The target is a YdhG-like domain-containing protein from Actinomycetota.

Target sequence: MGTIDDYLDRLGPEQRAPLQRVVDVARRIAPDAEEGTSYGMPALRLGGRPLIGITASAQHLSVFPFSPAVVEAVAPDLPGFSLSKGTIRFTAEQPVPDAVVERLVTLRRAELEG

Starting nanobody sequence: EVQLVESGGGVVQPGRSLRLSCAASGFTFGESAMHWVRQAPGKGLEWIGNIYILGATEYNPSLKSLVTISRDDSTNTLYLQMNSLRAEDTAIYYCARQDGFYEDIPNPLGGLDYWGKGTLVTVSS

None of these binders was made or tested; all structures and binding effects are computed predictions.

True or false: the Y52T+G100S+Y102V mutant is predicted to bind less tightly than the starting nanobody, our first reference.

Prediction: True, far less tightly. In the reference, Tyr52 of CDR2 rests against target Tyr39 and Gly40. In CDR3, Gly100 grazes target Lys85, while Tyr102 lies against target Phe66, Pro68 and Lys85 and makes a backbone hydrogen bond to target Tyr39. The mutant cannot be placed reliably on the target. Losing two aromatic rings is a plausible cause, though the three effects cannot be separated.

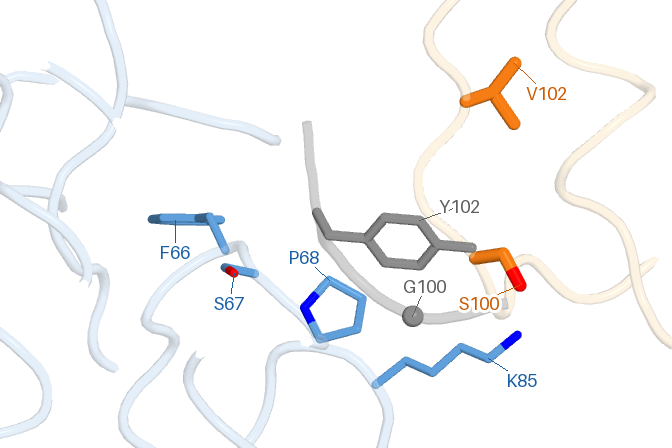
Y102V and G100S, overlaid on the reference pose near target Phe66, Pro68 and Lys85, with old side chains gray, new ones orange and target residues blue. Throughout, dashed lines are the polar contacts of just the one model drawn; the text follows the consensus of the predictions, so the two can differ.

Does E31F enhance predicted binding to the target?

Prediction: No, it greatly reduces binding. Glu31, in CDR1, touches and hydrogen-bonds to target His60 and forms a salt bridge with target Arg89. Phenylalanine can make neither polar interaction, which may be why no dependable binding pose emerges.

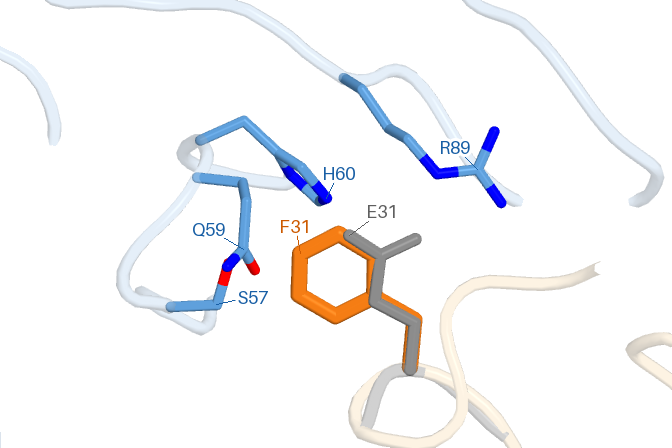
E31F, overlaid on the reference pose beside target Ser57, Gln59, His60 and Arg89.

Would E31F+Q98E+Y102N be expected to make this nanobody worse at binding or better?

Prediction: Much worse. Binder Gln98 has no lasting target contact, but the mutant gives up both the acid facing target His60 and the ring against target Phe66, and its placement is uncertain. Since E31F is so damaging alone, we learn little about the other two substitutions.

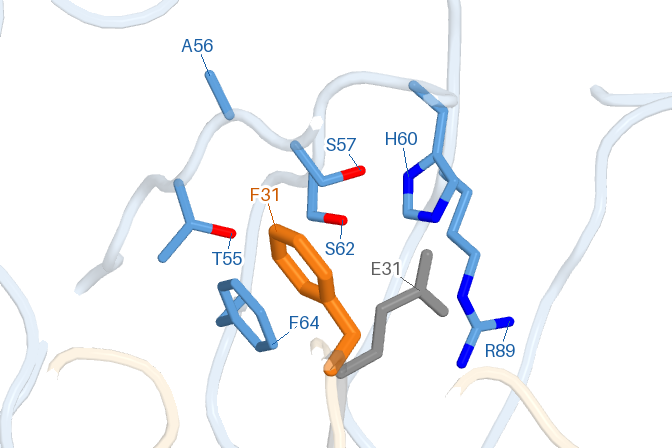
E31F from the triple mutant, overlaid on the reference pose near target Thr55, His60, Phe64 and Arg89.

True or false: E31D+I53L+G110L is predicted to bind less tightly than the reference.

Prediction: False; it binds more tightly and becomes the reference. The binder's shorter Asp31 keeps the hydrogen bond to target His60 and the salt bridge to target Arg89. Leu53 in CDR2 meets target Thr55 as isoleucine did, and CDR3 position 110 makes no persistent contact before or after. Binder Glu103 even loses its backbone hydrogen bond with target Phe66. These contacts do not explain the gain, and no single substitution can take the credit.

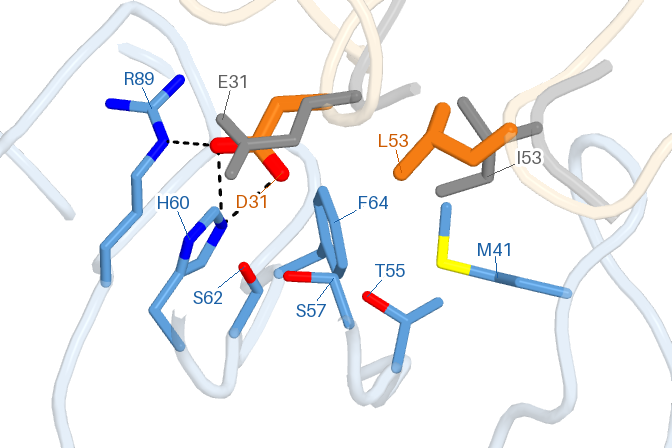
E31D and I53L, with target residues including Thr55, His60, Phe64 and Arg89.

Does L53A+D99Q+G100K enhance modelled binding?

Prediction: No, it sharply reduces binding, and no reliable pose is found. Alanine trims the binder side chain that meets target Thr55, and glutamine removes the salt bridge from binder Asp99 to target Lys85. The binder's new Lys100 also puts a positive charge near that same lysine. Lost packing and charge repulsion could both contribute.

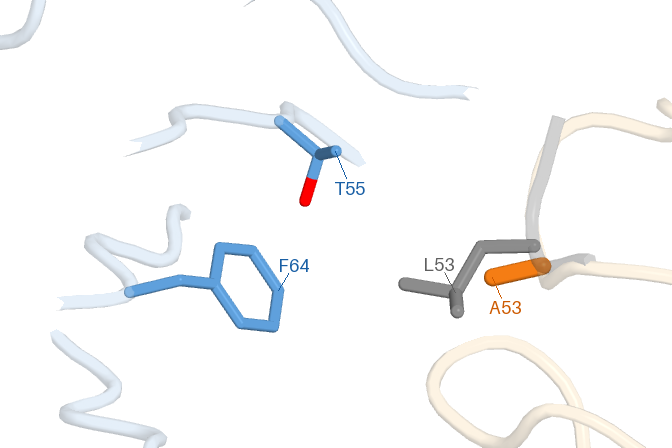
L53A, overlaid on the reference pose next to target Thr55 and Phe64.

Would F101L make predicted binding worse or better?

Prediction: Better, and the substitution is carried forward. Phe101 of CDR3 sits against a hydrophobic patch formed by target Tyr39, Met41, Phe64 and Phe66. Leucine keeps the three aromatic partners and adds a backbone-to-backbone hydrogen bond with target Lys85, while binder Glu103 regains its bond to target Phe66.

In exchange, binder Tyr52 leaves target Gly40, binder Leu54 leaves target Tyr7, and binder Tyr102 loses its hydrogen bond to target Tyr39. The smaller hydrophobic side chain may let the loop settle more favorably.

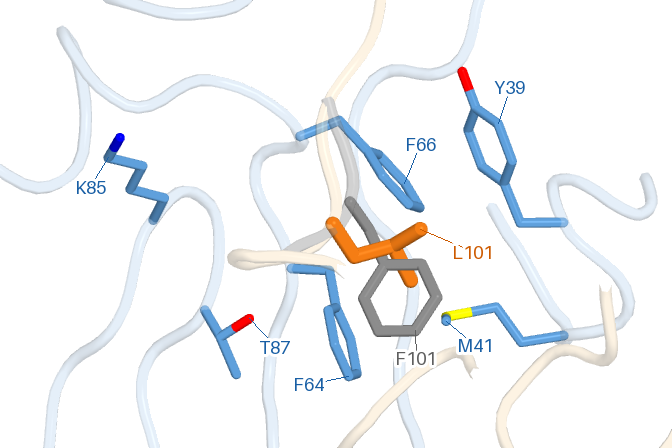
F101L among target Tyr39, Met41, Phe64, Phe66, Lys85 and Thr87.

True or false: the F29L mutant is expected to bind less tightly than the reference.

Prediction: False; it binds more tightly and is the new reference. Neither residue at this CDR1 position makes steady contact with the target. Elsewhere, binder Leu101 gains a backbone hydrogen bond to target Thr87, while binder Asp31 loses its packing and salt bridge with target Arg89. The benefit is presumably indirect, perhaps through a change in how the loops sit.

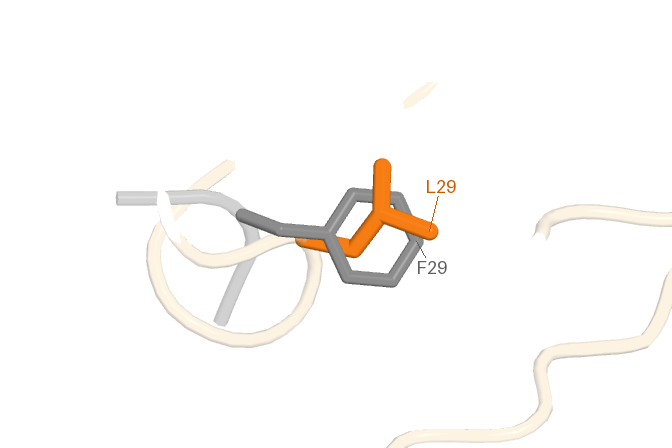
F29L, with no target residue near enough to be drawn.

Does Y52R enhance computed binding?

Prediction: No, it greatly reduces binding. Like the tyrosine, binder Arg52 lies against target Tyr39, and it adds a hydrogen bond to that residue's backbone. Binder Asp31 also gains packing against target His60. The contacts do not account for the loss, a reminder that an extra hydrogen bond need not improve a design.

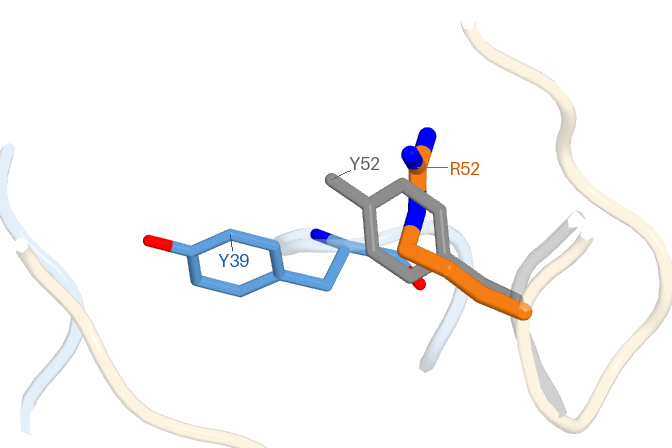
Y52R beside target Tyr39.

Would D31E+L101F+G111R be expected to make binding worse or better?

Prediction: Much worse. Binder Glu31 keeps the hydrogen bond to target His60 and also leans against it. Binder Phe101 covers the same hydrophobic patch as leucine but lacks the backbone bond to target Thr87. In CDR3, Arg111 only brushes target Tyr39, where glycine had no stable contact. Undoing the favorable F101L plausibly contributes, but the other substitutions may matter too.

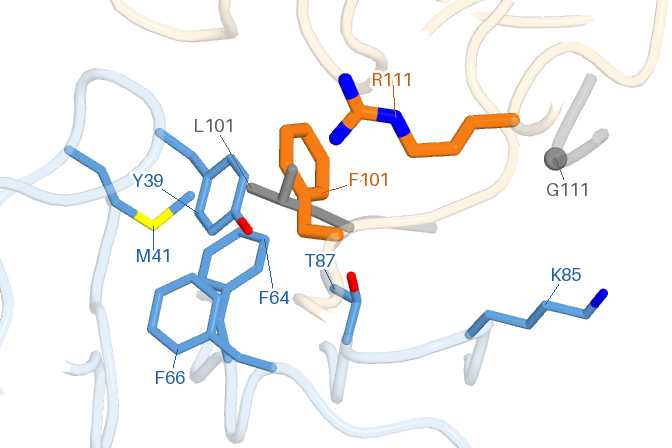
L101F and G111R, with target residues including Tyr39, Phe64, Phe66 and Thr87.

True or false: D31F is predicted to bind less tightly than the reference.

Prediction: True, far less tightly. Binder Phe31 spreads over target Ser57, Gln59 and His60, but the aspartate's hydrogen bond to that histidine is gone. As with E31F, a nonpolar ring seems a poor replacement for an acid on this polar surface.

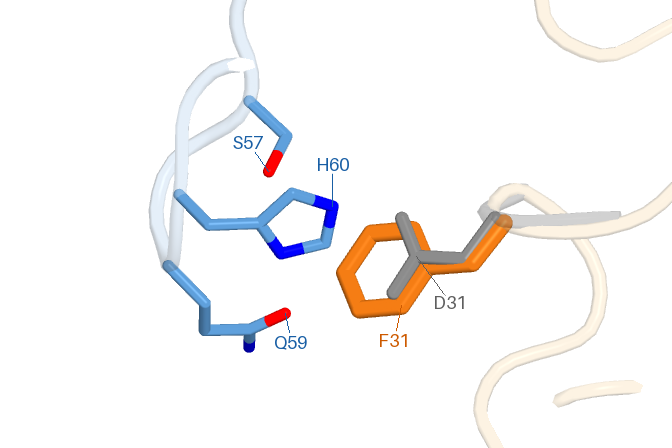
D31F against target Ser57, Gln59 and His60.

Does N107D enhance predicted binding?

Prediction: No, binding is essentially unaltered, and the reference keeps Asn107. This CDR3 position has no sustained target contact with either side chain. A salt bridge appears between binder Asp104 and target Arg49 without evident benefit, perhaps because pairing two charges costs them favorable interactions with water.

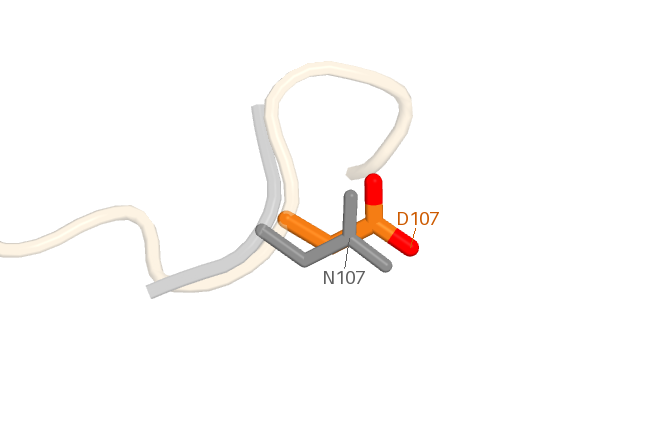
N107D, with no target residue close enough to show.

Would Y102N make modelled binding worse or better?

Prediction: Worse. Binder Asn102 still reaches target Phe66 and Pro68 but loses the tyrosine's contact with target Lys85. A broad aromatic ring can lie along the hydrocarbon part of a lysine, and the small polar amide probably covers this surface less well.

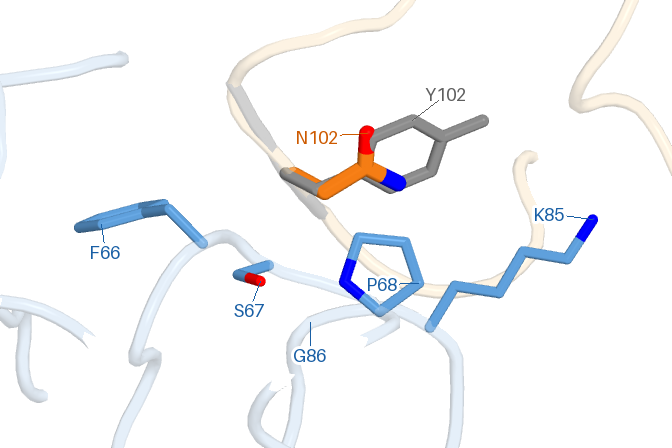
Y102N near target Phe66, Pro68 and Lys85.

True or false: D31Q is expected to bind less tightly than the reference.

Prediction: True, by a wide margin. Binder Asp31 hydrogen-bonds to target His60, whereas the glutamine mutant has no trustworthy pose. Glutamine can form hydrogen bonds and is about the size of glutamate, which does engage this site, so the missing negative charge is the likely problem.

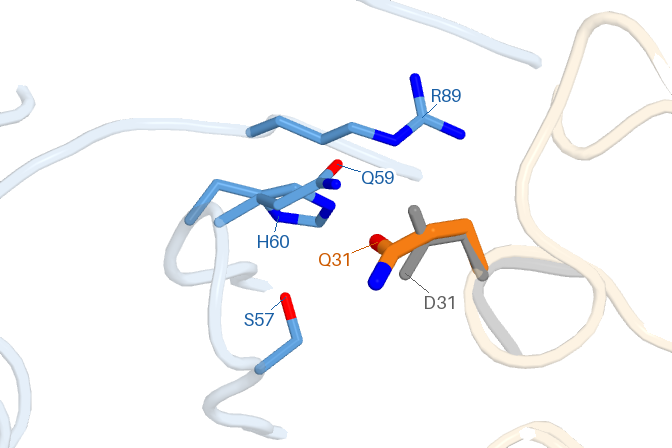
D31Q, overlaid on the reference pose by target Ser57, Gln59, His60 and Arg89.

Does D104I enhance computed binding?

Prediction: No, binding is about the same, and the substitution is not kept. Asp104 of CDR3 only grazes target Tyr39, and isoleucine makes similarly faint contact with target Tyr39 and Arg49. Tolerance of such different side chains suggests a peripheral position.

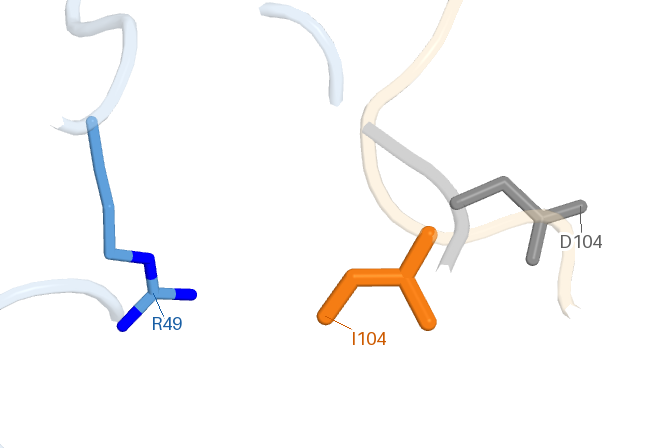
D104I near target Arg49.

Would Y52F+G100Q+L101D make predicted binding worse or better?

Prediction: Much worse, with no well-defined pose. Binder position 52 loses its hydroxyl beside target Tyr39, and glutamine adds bulk where binder Gly100 skims target Ser84, Lys85 and Thr87. Binder Asp101 brings a charge to the position that fills the target's hydrophobic patch. Burying that charge is probably costly, though its effect is not isolated here.

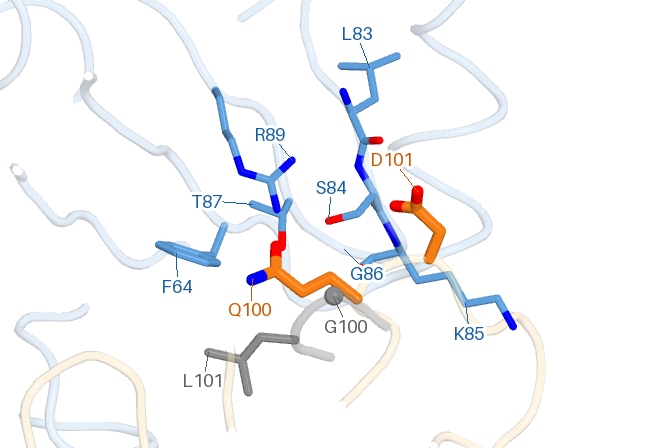
L101D and G100Q, overlaid on the reference pose near target Phe64, Ser84, Lys85 and Thr87.

True or false: Y52W+D99S+L101D is predicted to bind less tightly than the reference.

Prediction: True, far less tightly, and its position on the target is unresolved. Tryptophan enlarges the binder ring beside target Tyr39, serine removes the acid beside target Lys85, and aspartate again replaces binder Leu101. The result fits a need for a nonpolar residue at 101, but any of the three could contribute.

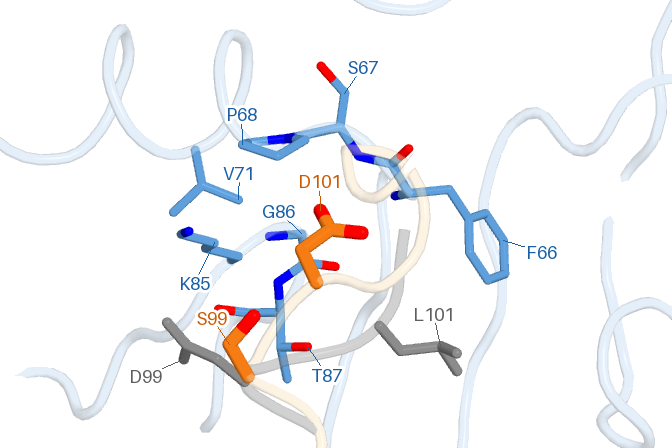
L101D and D99S, overlaid on the reference pose near target Phe66, Pro68, Lys85 and Thr87.

The best design overall carries F29L+E31D+I53L+F101L+G110L. It is predicted to bind far better than the starting nanobody, and its interface is modelled with confidence.

Final sequence: EVQLVESGGGVVQPGRSLRLSCAASGFTLGDSAMHWVRQAPGKGLEWIGNIYLLGATEYNPSLKSLVTISRDDSTNTLYLQMNSLRAEDTAIYYCARQDGLYEDIPNPLLGLDYWGKGTLVTVSS

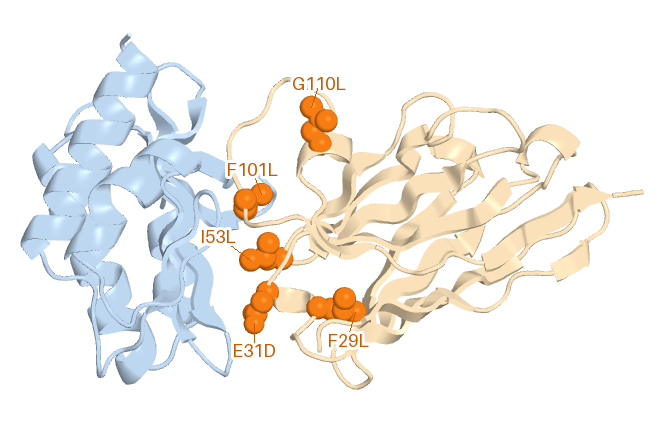
The whole final complex, with the target pale blue, the binder pale orange and side chains that differ from the start as orange spheres.

For this target, the predictions favor a hydrophobic side chain at binder position 101, with leucine preferred to phenylalanine. It covers target Tyr39, Met41, Phe64 and Phe66 while its backbone bonds to target Lys85 and Thr87. They also favor an acid at binder position 31 facing target His60, tyrosine at 52 against target Tyr39, and tyrosine at 102 across target Phe66, Pro68 and Lys85. Leucine at binder position 29 appears to help indirectly.

Other contacts support the modelled interface, though none is probed alone. Binder Leu53 now meets target Phe64, binder Leu54 meets target Met41 and Thr55, and binder Asp99 lies against target Lys85. Binder Glu103 forms salt bridges with target Arg49 and Arg108 and a backbone bond with target Phe66.

Binder positions 104 and 107 tolerate the changes tried. The predictions argue against phenylalanine or glutamine at 31, arginine at 52 and asparagine at 102. Less certainly, because the evidence comes from combined substitutions, they also discourage a charge at 101, loss of the acid at 99 and anything larger than glycine at 100.